# Mutating a nanobody against a glycerophosphodiester phosphodiesterase

The target, a glycerophosphodiester phosphodiesterase from Gammaproteobacteria: MKTYLKYDGLEVLAHRGGAEEAAENTLESFEYSISLGCKFIETDVQVSSDGIPYIFHDDDLKRICGISKKFDSLSSQDIDKISIFDGHKIPRLNDVLEVFPDTKFQIDFKTDEVVQPALDVISRSKASERVCIASFNSKRLQGVRESHPNLCISMGPNEVYKTLAASFNLYKKNISGDCLQIPMSYYGIRVVTQRFVNFLKSKGLKVMVWTINDVKTFKFLIDLNVDGIITDKPKLLFETLKKSKDTF

The starting nanobody, numbered sequentially rather than by an antibody scheme: QVQLQESGGGLVAAGGSLRLSCAASGNISGIYFMGWYRQAPGKERELVASISRRGNTKYADSVKGRFTISRDNAKNTVYLAMASLKPEDTAVYYCAAASLNSVYSFLRGNGANAYWGQGTQVTVSS

Co-folded model of the target and the binder:
Amino acid sequence: MKTYLKYDGLEVLAHRGGAEEAAENTLESFEYSISLGCKFIETDVQVSSDGIPYIFHDDDLKRICGISKKFDSLSSQDIDKISIFDGHKIPRLNDVLEVFPDTKFQIDFKTDEVVQPALDVISRSKASERVCIASFNSKRLQGVRESHPNLCISMGPNEVYKTLAASFNLYKKNISGDCLQIPMSYYGIRVVTQRFVNFLKSKGLKVMVWTINDVKTFKFLIDLNVDGIITDKPKLLFETLKKSKDTF
Amino acid sequence: QVQLQESGGGLVAAGGSLRLSCAASGNISGIYFMGWYRQAPGKERELVASISRRGNTKYADSVKGRFTISRDNAKNTVYLAMASLKPEDTAVYYCAAASLNSVYSFLRGNGANAYWGQGTQVTVSS
């Protein structure tokens, strides 16, 4: 089991640093969530035109910055001048890993072009044991598995589909990926069930569920004994967890 | 704004020790990093040591193993314990403080967006 996954119980993963409670994908949101007790942050990387990886979700700057340009069309000098959320900066990946050296990060590689620059930063920051690489592109993840077999690398959509099929005895071949990071449902079909969670545990696979923001679903997932909940509301989830302990 | 008050500088023989302190006051709620820069005559100002609100430290290579930075968050005070001092440590030492937004300039640059103290002279005689 990769070091990133060596923990007991259910962990809280702050989605983009807890995006409903603090400014999305900022150093300040990461600090906020860590101060609540988060050991894990979920985040995203994009790359500048000059090859510098930044913490940023969208392919363009419209939603966050009001700028109708692609992220990768801007240099690091231009990006560093941008103010977001009335006084925050777009963080460089290198700075995030240095400022929070004891925090684990799930990092979504948003493009093929960010892969090598981000891997280089992770290596130079000596962060390889505390990151998990994710992507919606299974081919991208397979390339990373081949070049960096010691990194924690989650399943892409193809591997998740095969794992679901395997849970019904409909797929028998080996499936790549160190963990699952899945929604409650795919295409209207509930996949996060007690049966599927029990199957994953029987295979030694940890599962985190995204993006969950309501107490009812928090309680459901806590009762299913999932390994993590990815949430925009880490404070609300910690309060829910504390209440569950008190009924113990 | 933020006021930084340094103390503890002076003259010391080579091999000796000094302890610098810096107390922060004013509107300090946004301060995340505190630390020390130094500027020797004819040289550029350089980061000597920094410490984050969480206690994470960074040191210049030239002082690793000899200097120790520490922080008392309740008093908003940072300390630099300087041991095994050398003549090349002679400089004006500046306390500096910065927000998370200034991480790049503070940890890797010249501290352009930091708050600064007045500086305290450290002179190491041979």

All structures and binding effects described here were predicted by computer, not measured in a laboratory.

Trial 1. The binder received glutamate in place of Tyr32 and tyrosine in place of Arg108. Tyr32, in CDR1, had hydrogen-bonded to the target's Glu31 and rested against it and Val99. Arg108, in CDR3, had formed salt bridges with the target's Asp95 and Glu98. The computed verdict was strongly detrimental, and the starting design remained the current lead. No reliable pose emerged. Adding an acid beside the target's Glu31 while removing a positive charge probably suited this acidic surface poorly.

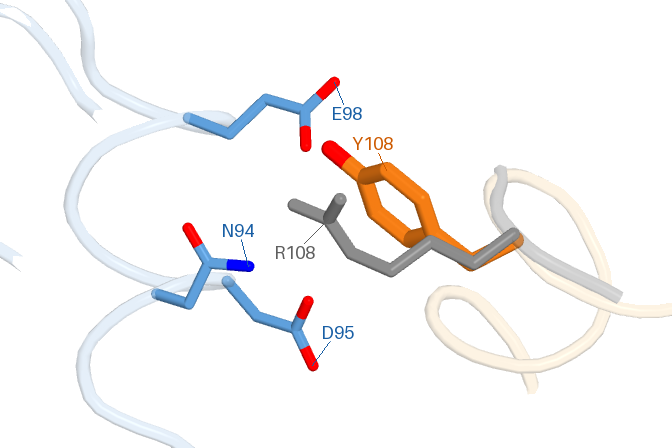
Tyrosine in place of Arg108 near the target's Asn94, Asp95 and Glu98, with the variant laid onto the earlier pose (old side chain gray, new one orange, target residues blue). Dashes in these pictures mark polar contacts in a single prediction; only those that persist from model to model count as bonds in the text.

Trial 2. Next came leucine in place of Ser52, histidine in place of Asn56 and glycine in place of Arg108. In CDR2, Ser52 had made no lasting contact and Asn56 had leaned on the target's Pro101, while Arg108 had held its salt bridges. Relative to the current lead, the variant was predicted to be a far poorer binder, and it was dropped. The pose shifted, with Leu52 and His56 settling against the target's Glu31 and Phe100. Gly108 only grazed the target's Asp95, and the binder's Tyr32 and Phe33 came away from Val99. These losses may have outweighed the CDR2 gains.

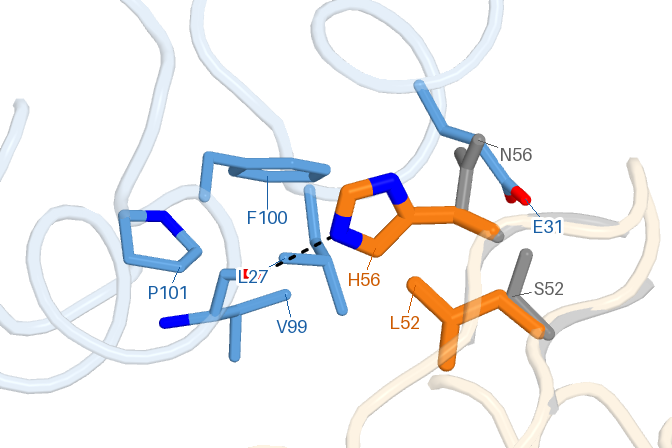
Leucine in place of Ser52 and histidine in place of Asn56 near the target's Glu31, Val99, Phe100 and Pro101, with the old binder laid onto the new pose.

Trial 3. This trial put tyrosine in place of Arg108 alone, exchanging the partner of the target's Asp95 and Glu98. Here is what that did in the model: it lowered affinity, so the lead stood. Tyr108 lay against the target's Glu98 and hydrogen-bonded to it, but the arginine's salt bridges were gone, as was the one from the binder's Lys58 to Glu98. In this setting, a neutral ring apparently did not make up for the lost charge pairing.

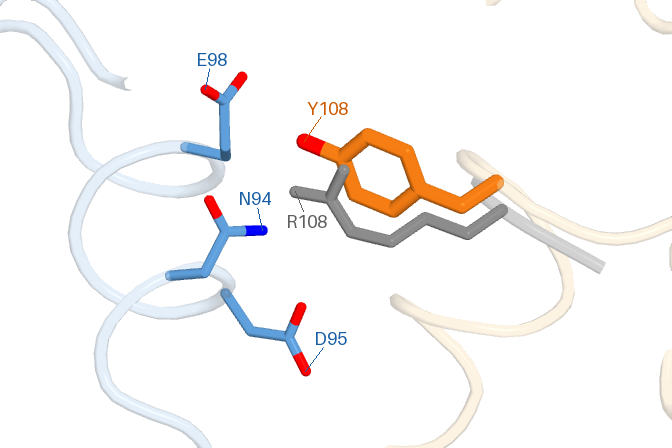
Tyrosine in place of Arg108, with the target's Asn94, Asp95 and Glu98.

Trial 4. The mutations were aspartate in place of Phe33, threonine in place of Leu100 and glycine in place of Leu107. On the target, Phe33 had touched Val99, Leu100 had touched Leu27 and Glu28, and Leu107 had touched Glu98. Incorporating them was predicted to reduce affinity sharply, and none was kept. The model could not place the binder with confidence. Stripping away so much hydrophobic surface and adding an acid was a plausible cause, though no single mutation could be blamed.

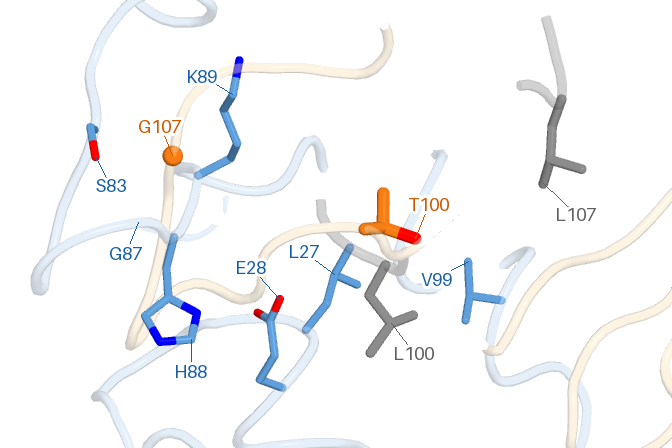
Threonine in place of Leu100 and glycine in place of Leu107, laid onto the earlier pose, with target residues including Leu27, Glu28, Lys89 and Val99.

Trial 5. This variant had leucine in place of Lys58, isoleucine in place of Leu100 and phenylalanine in place of Tyr104. Lys58 had paired with the target's Glu98, Leu100 had sat against its Leu27 and Glu28, and Tyr104 against its Arg92. The predicted verdict was detrimental, leaving the lead unchanged. Ile100 kept the old contacts and also reached the target's Val99, but Leu58 and Phe104 hardly met the target. The missing salt bridge and looser packing seemed the likelier costs.

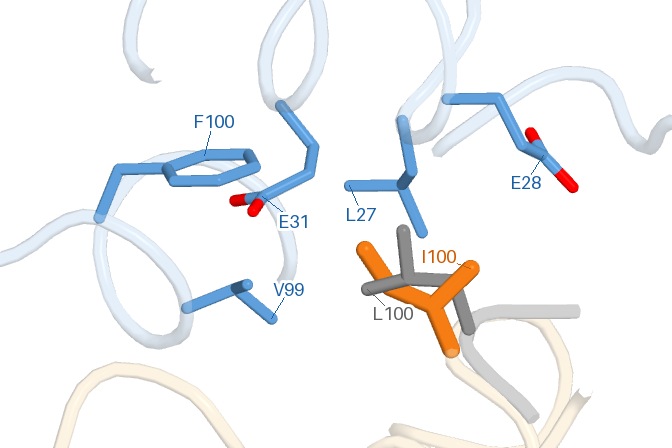
Isoleucine in place of Leu100, with the target's Leu27, Glu28, Glu31, Val99 and Phe100.

Trial 6. The only mutation was phenylalanine in place of Leu100, the CDR3 residue lying against the target's Leu27 and Glu28. Compared with the current lead, this made a roughly equivalent binder in the prediction, and leucine stayed. The ring extended to the target's Glu31 and Phe100, while the binder's Val103 lost touch with Leu27. The site appeared to tolerate extra bulk without rewarding it.

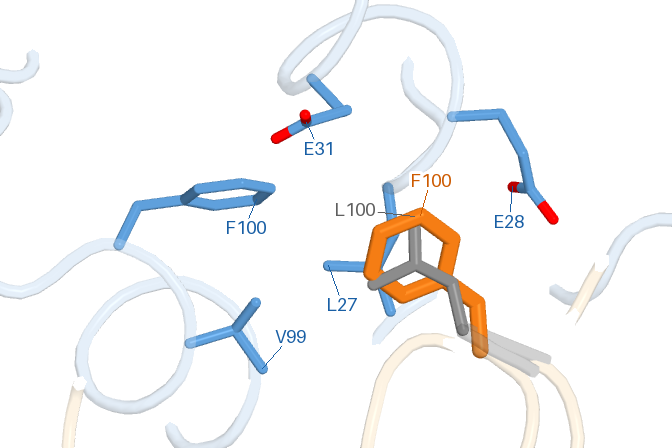
Phenylalanine in place of Leu100, with the target's Leu27, Glu28, Glu31, Val99 and Phe100.

Trial 7. The binder took phenylalanine in place of Tyr32, leucine in place of Arg54 and arginine in place of Leu107. Tyr32 had hydrogen-bonded to the target's Glu31, and Leu107 had rested on Glu98. Arg54, in CDR2, had salt-bridged to the target's Glu31, hydrogen-bonded to Ser35 and touched Ile34. Together the mutations cut predicted affinity steeply and were discarded. Phe32 and Leu54 still made packing contacts but could not form their predecessors' side-chain polar bonds, and Arg107 only brushed the target's Glu98. The binder's Arg53 took up a salt bridge to Glu31, while its Asn101 lost a hydrogen bond to Gly87. The net loss of polar anchors probably hurt.

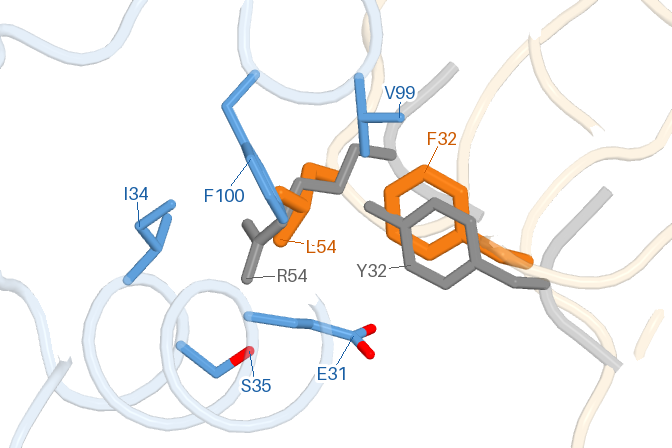
Leucine in place of Arg54 and phenylalanine in place of Tyr32, with the target's Glu31, Ile34, Ser35, Val99 and Phe100.

Trial 8. This trial tested phenylalanine in place of Asn101, a CDR3 residue that had hydrogen-bonded to the backbone of the target's Gly87 and touched Lys89. Incorporating it was expected to reduce affinity greatly, so asparagine stayed. Phe101 lay against the target's Gly87 and Lys89 without the hydrogen bond. That loop seemed to prefer a compact polar partner to a bulky ring.

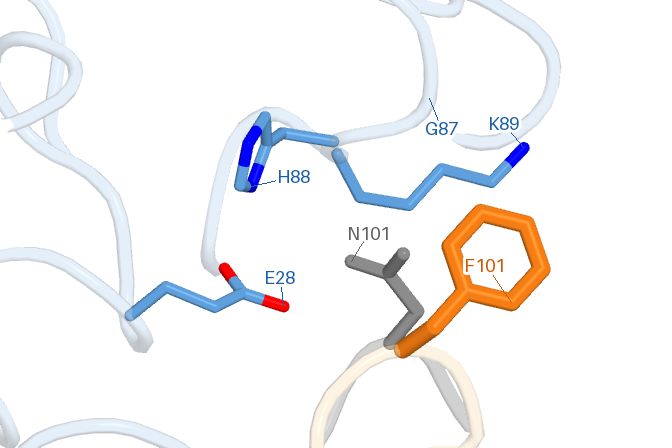
Phenylalanine in place of Asn101, with the target's Glu28, Gly87, His88 and Lys89.

Trial 9. The mutation was valine in place of Asn56, which had leaned on the target's Pro101. The computed verdict was beneficial, and this variant became the current lead. Val56 touched the same proline, so the contacts alone did not explain the gain. One possibility was that a small hydrophobic side chain suited the proline ring better than an amide, which gives up favorable interactions with water when buried.

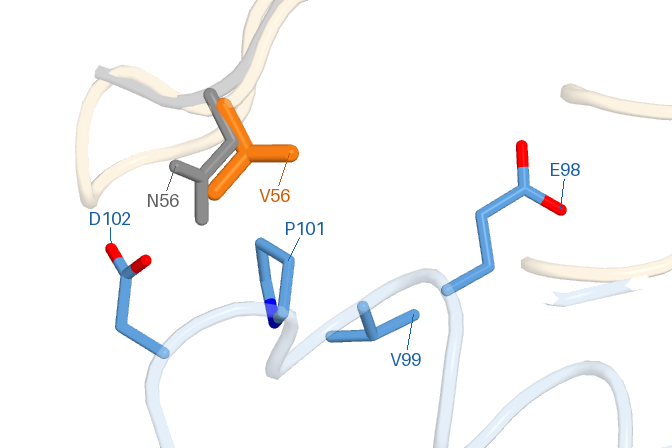
Valine in place of Asn56, with the target's Glu98, Val99, Pro101 and Asp102.

Trial 10. The binder received histidine in place of Leu107 and tyrosine in place of Arg108. Leu107 had rested on the target's Glu98, and Arg108 had bridged to Asp95 and Glu98. Relative to the current lead, the pair made a better predicted binder, and both were carried forward. His107 scarcely touched the target's Glu98, but Tyr108 lay against it and hydrogen-bonded to both it and Asn94. The binder's Val103 traded the target's Leu27 for Val99, and Tyr104 reached Asp95. Unlike in trial 3, the Lys58 salt bridge survived, suggesting that the value of Tyr108 depended on the rest of the binder.

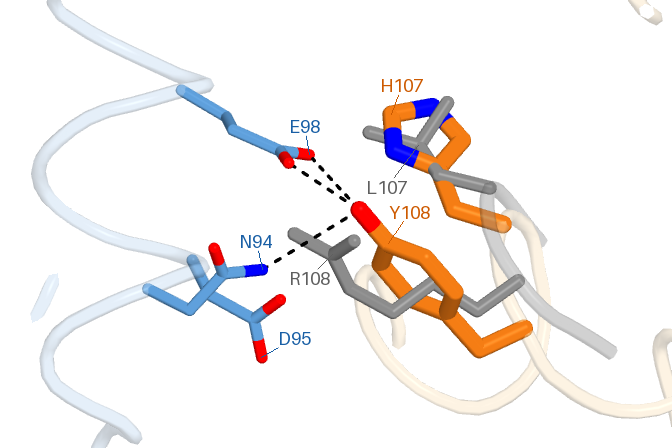
Histidine in place of Leu107 and tyrosine in place of Arg108, with the target's Asn94, Asp95 and Glu98.

Trial 11. This trial put arginine back in place of Tyr108, which had hydrogen-bonded to the target's Asn94 and Glu98. Here is what the reversal did: it lowered computed affinity, and tyrosine stayed. Arg108 restored the salt bridges to the target's Asp95 and Glu98 but lacked the bond to Asn94 and the ring's packing. With Val56 and His107 present, those neutral contacts were apparently worth more than the charge, the opposite of the preference in the starting design.

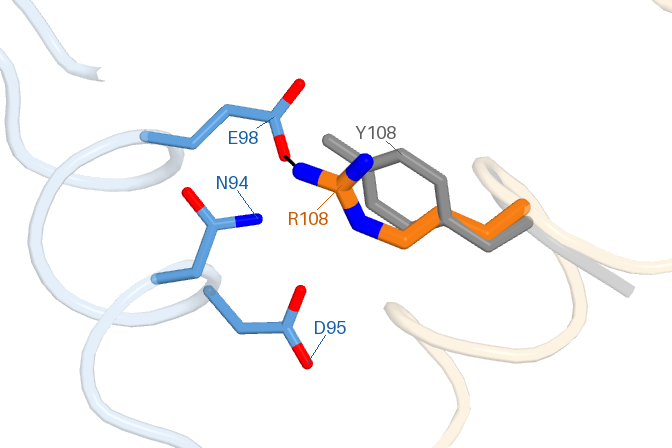
Arginine in place of Tyr108, with the target's Asn94, Asp95 and Glu98.

Trial 12. The mutation was leucine in place of Phe33, a CDR1 residue that by then only skimmed the target's Val99. Incorporating it was predicted to reduce affinity severely, and the lead was unchanged. Leu33 made no lasting contact. Elsewhere, the binder's Tyr32 stopped packing against the target's Glu31, Lys58 lost its salt bridge to Glu98, and Asn101 lost its bond to Gly87. Such scattered losses suggested that the ring helped hold the binding loops in position.

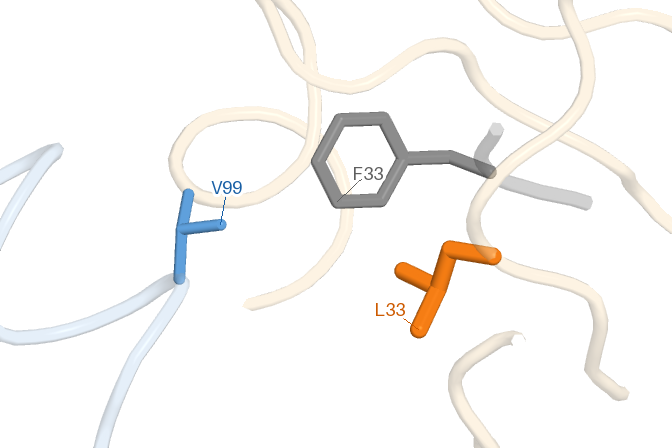
Leucine in place of Phe33, with the target's Val99.

Trial 13. This variant had asparagine in place of Val56 and arginine in place of Tyr104. Val56 had touched the target's Pro101, and Tyr104 its Arg92 and Asp95. The predicted verdict was about neutral, and neither mutation was adopted. Asn56 still met the proline. Arg104 formed a salt bridge with the target's Asp95 but also sat near the like charge of Arg92. Since valine had beaten asparagine in trial 9, a gain from Arg104 might have offset a loss at position 56.

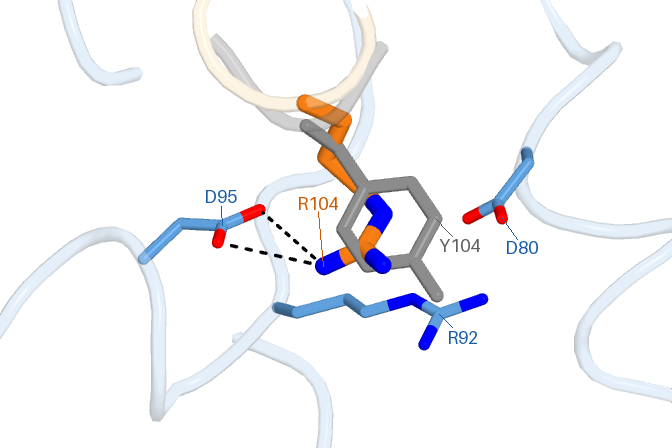
Arginine in place of Tyr104, with the target's Asp80, Arg92 and Asp95.

Trial 14. The mutations were leucine in place of Ser52, arginine in place of Tyr104 and tyrosine in place of His107. Ser52 had lacked a steady partner, Tyr104 had lain against the target's Arg92 and Asp95, and His107 had grazed Glu98. Against the current lead, the variant was modelled as a better binder and took its place. In a shifted pose, Leu52 nestled against the target's Glu31, Val99 and Phe100, and Tyr107 against Glu98 and Val99. Arg104 bridged to the target's Asp80 and Asp95, though still close to Arg92. The binder's Arg54 gave up its salt bridge and its hold on Ile34 and Ser35, but its backbone and that of Arg53 now hydrogen-bonded to the target's Glu31. Fuller packing and new charge pairing probably both helped, though their shares could not be separated.

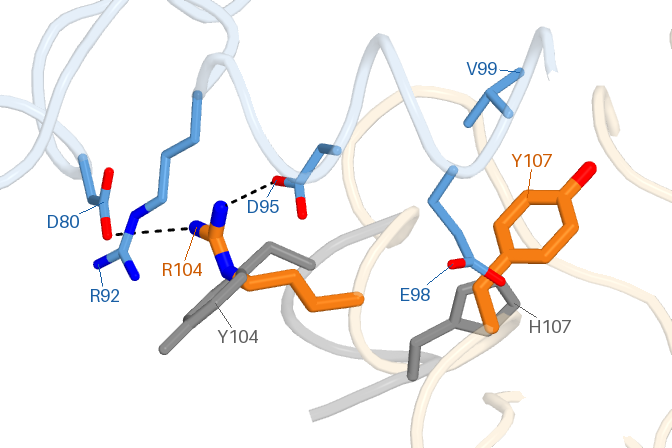
Arginine in place of Tyr104 and tyrosine in place of His107, with the target's Asp80, Arg92, Asp95, Glu98 and Val99.

Trial 15. The binder took glutamate in place of Arg53 and arginine in place of Asn101. The backbone of Arg53 had hydrogen-bonded to the target's Glu31, while Asn101 had bonded to Gly87 and touched Lys89. Together they lowered predicted affinity a great deal, and both were left out. Arg101 kept the bond to the target's Gly87 and added a salt bridge to Glu28, but Glu53 sat near the negative charge of Glu31. The pose moved, and the binder's Leu52 lost the target's Glu31 and Phe100. Repulsion was a likely cause, although bulk at position 101 may also have contributed.

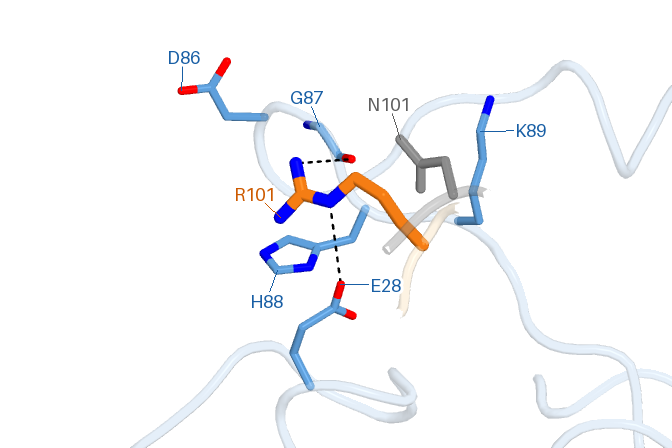
Arginine in place of Asn101, with the target's Glu28, Asp86, Gly87, His88 and Lys89.

The best design overall came from trial 14 and differed from the start at Leu52, Val56, Arg104, Tyr107 and Tyr108. It was predicted to bind far better than the starting nanobody, with a confidently modelled interface.

Its sequence: QVQLQESGGGLVAAGGSLRLSCAASGNISGIYFMGWYRQAPGKERELVASILRRGVTKYADSVKGRFTISRDNAKNTVYLAMASLKPEDTAVYYCAAASLNSVRSFYYGNGANAYWGQGTQVTVSS

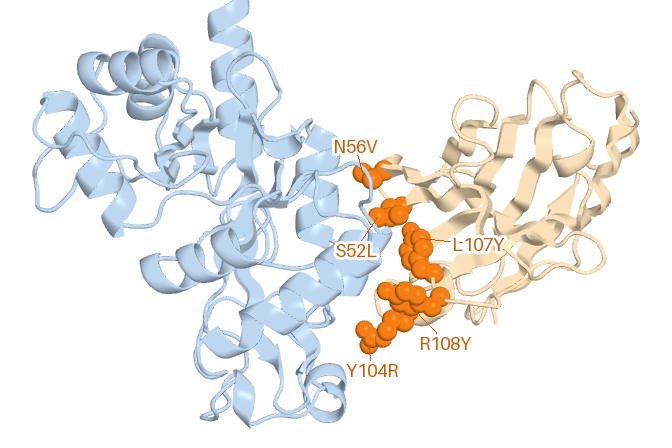
The whole final complex, with the target in pale blue, the binder in pale orange and the side chains that differ from the start as orange spheres.

The predictions favored a binder that surrounded the target's Glu31 with hydrogen bonds, from Tyr32 and the backbone of residues 53 to 56, and covered the nearby Ile34, Val99 and Phe100 with hydrophobic side chains such as Leu52 and Val56. Along the target's acidic stretch, the best design paired Lys58 with Glu98 and Arg104 with Asp80 and Asp95. Its Tyr107 packed against the target's Glu98 and Val99, while Tyr108 hydrogen-bonded to Asn94 and Asp95, although tyrosine beat arginine at 108 only after other positions had changed. The predictions also favored keeping the binder's aromatic Phe33 and its compact, polar Asn101, which faced the target's Gly87. They argued against shrinking Phe33 or enlarging Asn101 and, less certainly because those mutations came in groups, against acids near the target's Glu31 or glycine at the binder's positions 107 and 108.